Nanobody edits against a DUF393 domain-containing protein

The target is a DUF393 domain-containing protein from an Acidobacteriota bacterium.

Target sequence: MLLIAYDGECSLCIRRADWLKRQDTQAQLMLFPLQHPELVRMAPELAGRKLHGQVHGMDLTTREVFIAEELLRPLLRALPRWAWLTPFLLIPGLRSWIGRWFLSKT

Starting nanobody, numbered sequentially along the chain: EVQLVESGGGLVQTGDSLRLSCAASGSTLEILLMAWFRQAPGKQRELVARVFNEDNIGYADFAKVRFTISRDTAKQTVYLQMSSLRPEDTAVYYCAVVTSKGTYWGQGTQVTVSS

Predicted structure:
């Protein structure tokens, strides 16, 4: 299961998080706004981090932390409809386009 | 330290209902999330449902309509109500709990759904 912390004060980020929830057919994603007090309990590894414009995540099993585009590979693997995009993360221009679609605001 | 006691599995017929229970003991450890997984013969273990609290519950697509997860925080117990059971639901069902120190697993309970 992959924990994703997003900016709960950014309307585009909220819409992306809601869209990701709809893609999560296997219930592999746990999405919390950065401002949620339960985030510190669930993921103390993210506590005290400065999350200035970057999405953060953690694998709840391995406790590995992912920042920004590092999230793309575990995120795509968690989403069966989009997992076929994973090899394209090796292509820098395409990785940036995929990252802007899934993680970044415009 | 954390012990998980699963119950409620068994043999049932297609269309029947079952309620699985998993009680966690060792109350000194804060349990953050409780979940049910299943593993059918020859298949990988898959998430059925997870519960953090009343406002953060997740189901796999195959479980969304027919299964309901619930948690009793006072008893540290998670339940899985399974309805309209089908032969493809036949599997070993595992309870899991997530803590800040790791994930703990039950030994599993067999659910068998006959035609």
């Amino acid at each position: 299961m992959l924990l994703i912390a997003y900016d709960g004060e950014c309307s585009l980020c909220i819409r992306r998080a809601d869209w990701l929830k709809r893609q999560d057919t296997q219930a592999q994603l746990m999405l919390f706004p950065l401002q949620h007090p339960e985030l510190v309990r669930m993921a103390p590894e993210l506590a005290g981090r400065k999350l200035h414009g970057q999405v953060h995540g953690m694998d709840l099993t391995t406790r590995e932390v992912f920042i920004a585009e590092e999230l793309l590979r575990p995120l795509l693997r968690a989403l069966p409809r989009w997992a076929w995009l994973t090899p394209f993360l090796l292509i820098p221009g395409l990785r940036s386009w995929i990252g802007r679609w899934f993680l970044s605001k415009t | 330290e954390v012990q998980l006691v699963e119950s409620g599995g068994g043999l049932v017929q297609t269309g029947d209902s079952l309620r699985l229970s998993c009680a966690a003991s060792g109350s000194t450890l804060e349990i953050l999330l409780m979940a049910w997984f299943r593993q059918a013969p020859g298949k990988q273990r898959e998430l059925v449902a997870r519960v953090f609290n009343e406002d953060n519950i997740g189901y796999a697509d195959f479980a969304k309509v027919r299964f309901t997860i619930s948690r009793d925080t006072a008893k540290q117990t998670v339940y899985l109500q399974m309805s309209s059971l089908r032969p493809e639901d036949t599997a070993v069902y595992y309870c899991a709990v997530v803590t800040s120190k790791g994930t703990y697993w039950g030994q599993g309970t067999q659910v068998t759904v006959s035609s």

Nothing here is measured: every structure and outcome is a computer prediction.

1. What happens when the binder takes L33D in CDR1 together with R50F in CDR2? Result: The mutant underperforms the starting design in silico and is dropped. Originally, both side chains lie against target M1 and M30, and R50 also hydrogen-bonds to the backbone of target A27 and L29. The mutant cannot be placed reliably. A charge beside the methionines or the loss of those hydrogen bonds could be responsible.

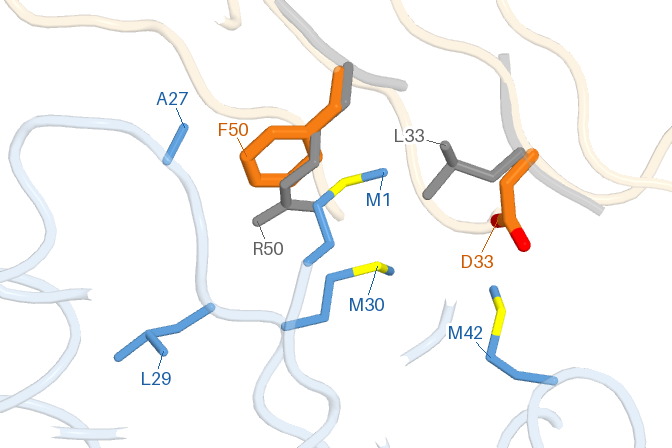
R50F and L33D near target M1, A27, L29 and M30, with the mutant laid onto the earlier pose, old side chains gray, new ones orange and target residues blue. The close-ups each come from a single predicted structure, whose polar contacts are dashed; the text goes by what most predictions agree on, which may be fewer bonds.

2. How do the CDR2 edits F52Y and Y59F fare together? Result: Predicted binding is essentially unchanged, so neither is kept. Binder F52 touches target M30, F32, E38 and M42. Tyrosine gives up the first two but hydrogen-bonds to target E38 and R41, possibly an even trade. Either ring at position 59 only grazes target T25 and A27.

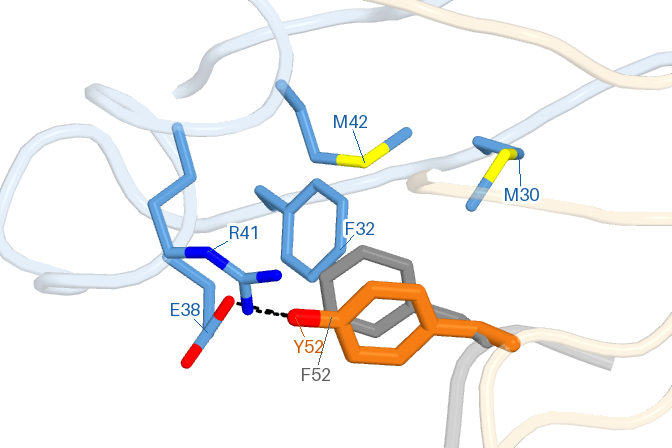
F52Y with target M30, F32, E38, R41 and M42.

3. What does L32I do in CDR1? Result: The mutant performs on a par with the starting design in silico and is set aside. Binder L32 rests on R41 and M42 in a target helix, whereas isoleucine reaches only M42. The salt bridge from binder E30 to target R41 also disappears, with no evident net cost.

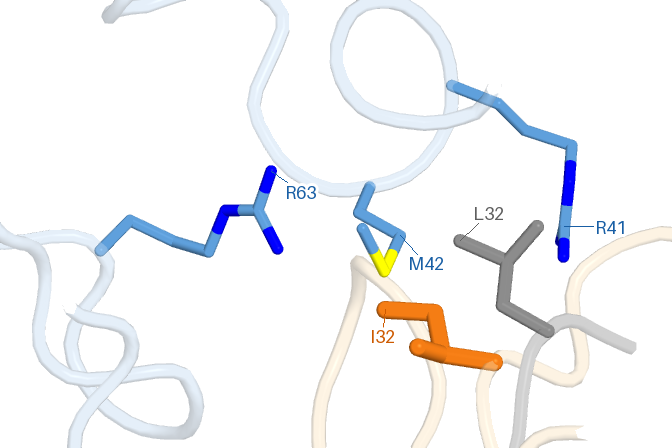
L32I with target R41, M42 and R63.

4. What is the effect of N56R in CDR2? Result: The predicted binding barely shifts, and N56 stays. The asparagine just brushes target M30 and F32. The longer arginine lies against target F32, but this extra contact seems to add little.

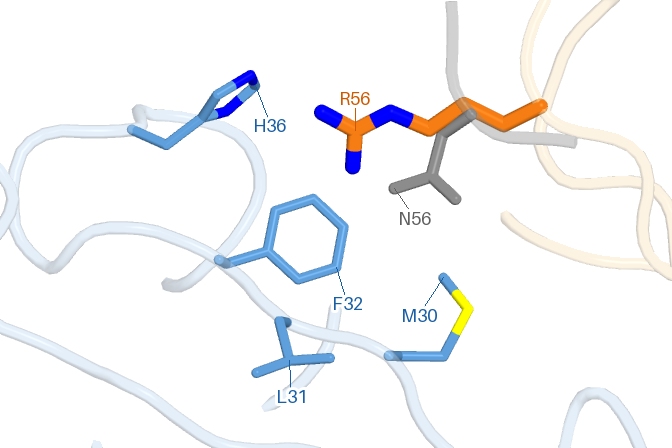
N56R with target M30, L31, F32 and H36.

5. How does the binder respond to L32F in CDR1? Result: It is predicted to bind far better, and this becomes the best design so far. Phenylalanine meets the same target residues as leucine, R41 and M42, but its broad ring probably covers them more fully and may add a cation–π interaction with the arginine. Elsewhere, binder S100 gains contact with target P44, and binder E30 now sits near the like-charged target E38.

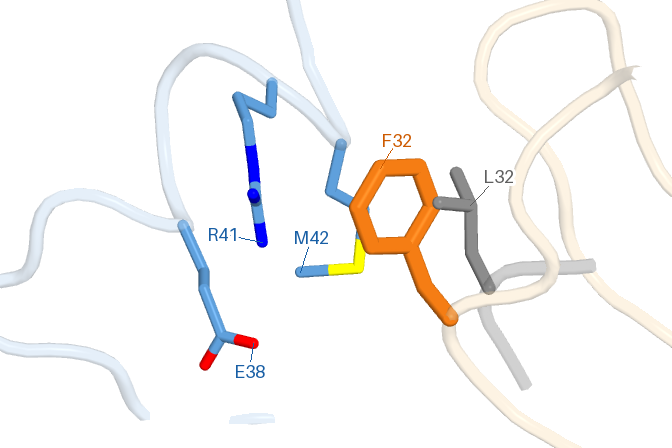
L32F with target E38, R41 and M42.

6. What comes of pairing E30R in CDR1 with G102S in CDR3? Result: This mutant outperforms the best design so far in silico, and both edits carry forward. Binder E30 forms a salt bridge with target R41 while lying near target E38. Arginine reverses this, bridging to E38 and lying near R41. Binder R50 also picks up contact with target M1. Position 102 only skims target R63 before and after, so the charge swap is the likelier cause, though it is not tested alone.

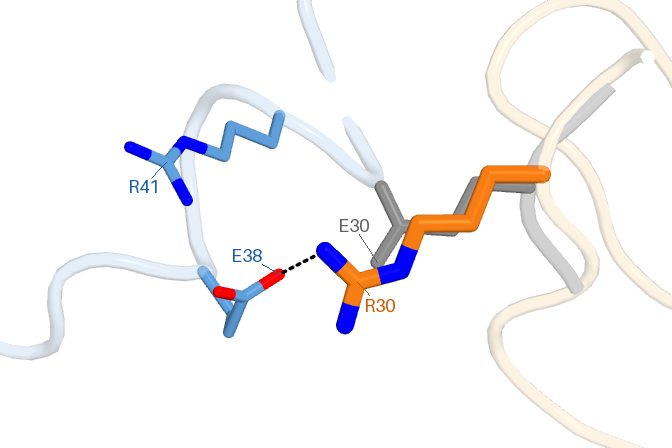
E30R with target E38 and R41.

7. What if F52L in CDR2 is combined with S100A in CDR3? Result: The pair is predicted to bind worse and is discarded. Of the four target residues under the binder's F52 ring (M30, F32, E38 and M42), leucine retains only F32. A100 preserves the backbone hydrogen bond to target R63 but loses the serine's contact with target P44. Both edits shrink the interface, and either could explain the decline.

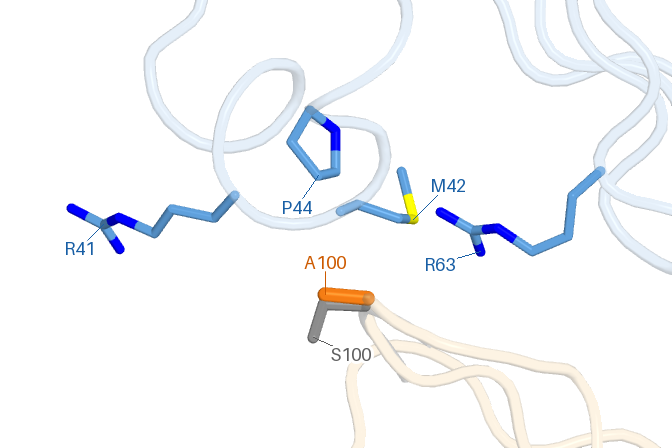
S100A with target R41, M42, P44 and R63.

8. How does L33I in CDR1 compare? Result: In silico it outperforms the best design so far and takes its place. Isoleucine keeps leucine's contacts with target M1 and M30 and adds M42. Its branch near the backbone may fit this methionine cluster more closely. The gain comes even though binder F37 loses contact with target M1, and binder F52 with target M42.

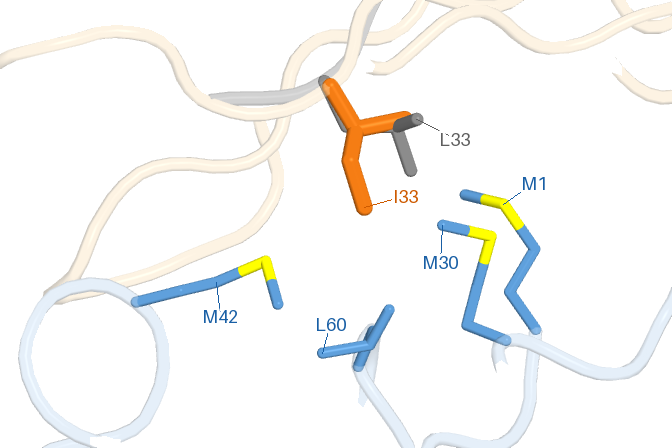
L33I with target M1, M30, M42 and L60.

9. What follows from R30Y in CDR1? Result: Predicted binding is far worse, so R30 remains. The salt bridge to target E38 is gone, and tyrosine makes only glancing contact with target E38 and R41. Binder I33 also loses target M1, and binder S100 loses target P44. The charge pair may therefore help to seat other parts of the binder.

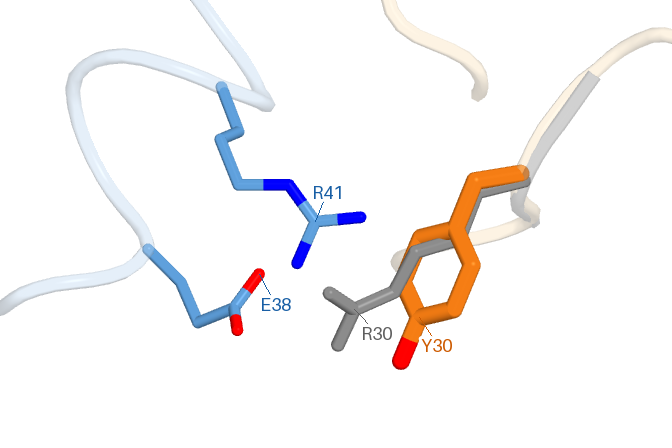
R30Y with target E38 and R41.

10. What does S102D do in CDR3? Result: The mutant is level with the best design so far in silico and is not adopted. Serine hardly reaches target R63, and aspartate only grazes target T61 and R63. An acid could in principle pair with that arginine, but no salt bridge appears.

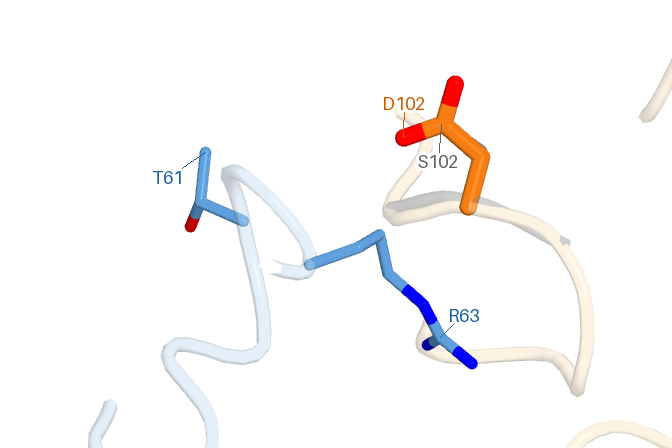
S102D with target T61 and R63.

11. How does G58L in CDR2 fare? Result: It underperforms by a wide margin in silico, and the glycine stays. Binder G58 makes only faint contact with A27 in a target loop, yet with leucine the model finds no dependable binding position. There may be no room for a large side chain, or the binder's backbone may need glycine's flexibility.

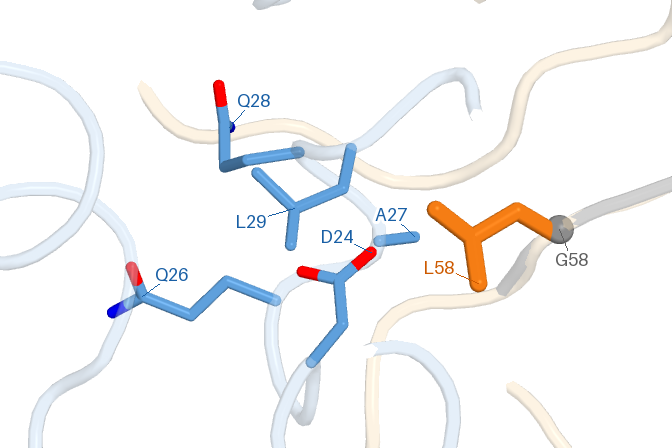
G58L near target D24, Q26, A27, Q28 and L29, with the mutant laid onto the earlier pose.

12. What happens when R30E and F32L return two CDR1 positions to their starting residues? Result: The mutant is predicted to bind far worse and is dropped. Binder E30 bridges to target R41 in place of the arginine's bridge to target E38. L32 still touches target R41 and M42, but without a ring. Binder F52 regains target M42 and loses target H36. The decline agrees with mutants 5 and 6, though it cannot be divided between the two edits.

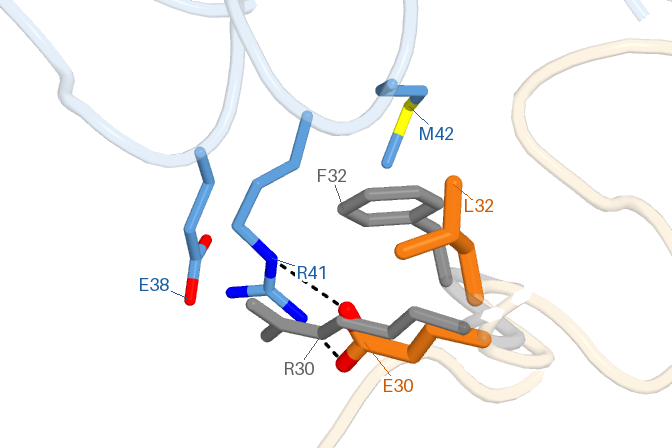
F32L and R30E with target E38, R41 and M42.

13. What is the effect of R50M in CDR2? Result: The mutant heavily underperforms the best design so far in silico, so R50 is retained. The binder adopts a different pose, in which methionine touches target M1 and M30, as arginine does, plus M42. It cannot reproduce arginine's hydrogen bonds to the backbone of target A27 and L29, which suggests that those bonds help set the binder's orientation.

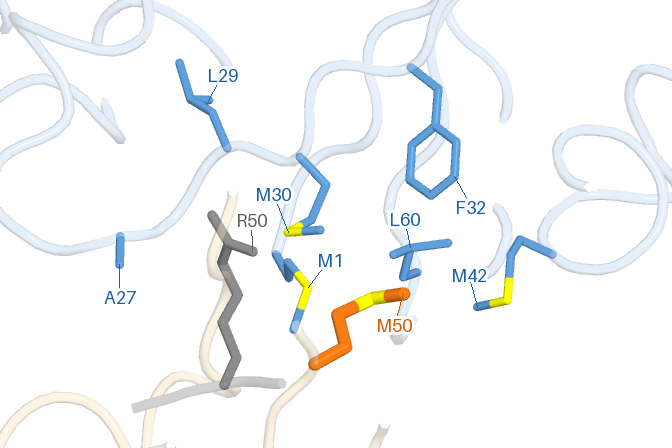
R50M with target M1, A27, L29, M30, F32, M42 and L60.

14. What does Y59F in CDR2 do on its own? Result: Binding is predicted to stay about the same, and Y59 is kept. With or without its hydroxyl, the ring only brushes target T25 and A27, so the hydroxyl appears to contribute little.

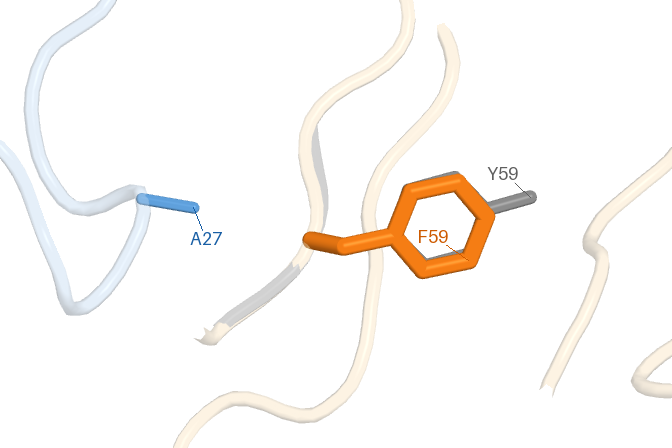
Y59F with target A27.

15. How does the binder respond to R50I in CDR2? Result: It is predicted to bind far worse, and the edit is discarded. Arginine lies along target M1 and M30 and bonds to the backbone of target A27 and L29, whereas the isoleucine mutant has no trustworthy placement. Like phenylalanine and methionine, isoleucine has no side-chain hydrogen-bond donor, so hydrophobic contact alone seems insufficient here.

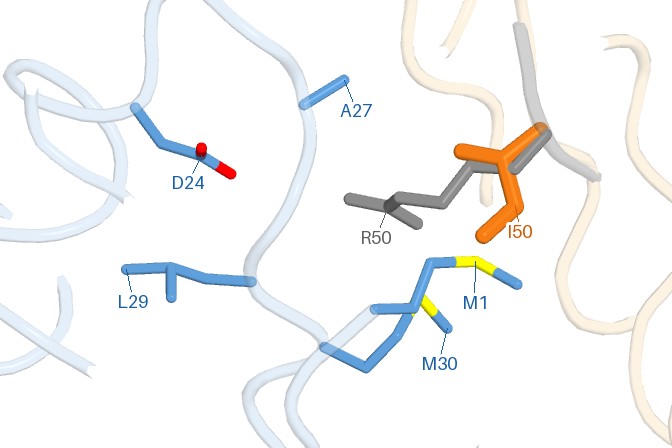
R50I near target M1, D24, A27, L29 and M30, with the mutant laid onto the earlier pose.

16. What comes of F32Y in CDR1? Result: In silico the mutant matches the best design so far, and phenylalanine stays. Tyrosine keeps the contacts with target R41 and M42 and adds a hydrogen bond to the R41 backbone. That bond brings no clear gain, which suggests that the ring does most of the work.

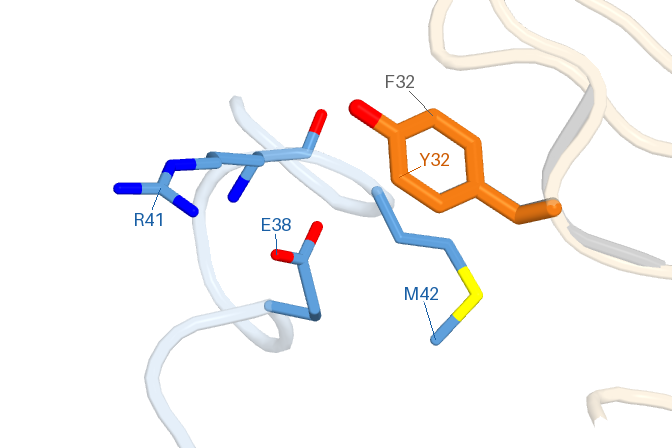
F32Y with target E38, R41 and M42.

The best design overall is mutant 8, which carries E30R, L32F, L33I and G102S. It is predicted to bind far better than the starting nanobody, and its interface is modelled with confidence.

Final sequence: EVQLVESGGGLVQTGDSLRLSCAASGSTLRIFIMAWFRQAPGKQRELVARVFNEDNIGYADFAKVRFTISRDTAKQTVYLQMSSLRPEDTAVYYCAVVTSKSTYWGQGTQVTVSS

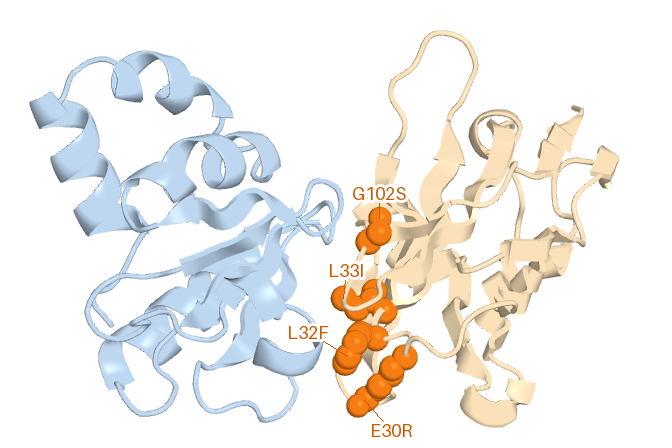
The whole final complex, with the target pale blue, the binder pale orange and the side chains that differ from the start as orange spheres.

For this target, the predictions favor a CDR1 with arginine at 30 to pair with target E38, phenylalanine or tyrosine at 32 against target R41 and M42, and isoleucine at 33 among target M1, M30 and M42. In CDR2 they favor arginine at 50, which combines contact with the target's methionines and hydrogen bonds to its backbone at A27 and L29. They also favor glycine at 58 and, less certainly, an aromatic ring at 52, which in the final design meets target F32, H36 and E38.

Other contacts support this core but are not tested individually. Binder L47, A60 and D61 in the framework meet the target's T25–A27 loop. In CDR3, binder V98 and T103 engage target L60, T99 and S100 make backbone hydrogen bonds with target R63, and S100 touches target P44. Binder positions 56, 59 and 102 tolerate the edits tried, without clear gain.

The predictions argue against hydrophobic replacements for binder R50, leucine at 58, tyrosine at 30 and a return to a smaller aliphatic residue at 32. Aspartate at 33, leucine at 52, alanine at 100 and a return to glutamate at 30 also call for caution, although each underperforms only alongside another edit.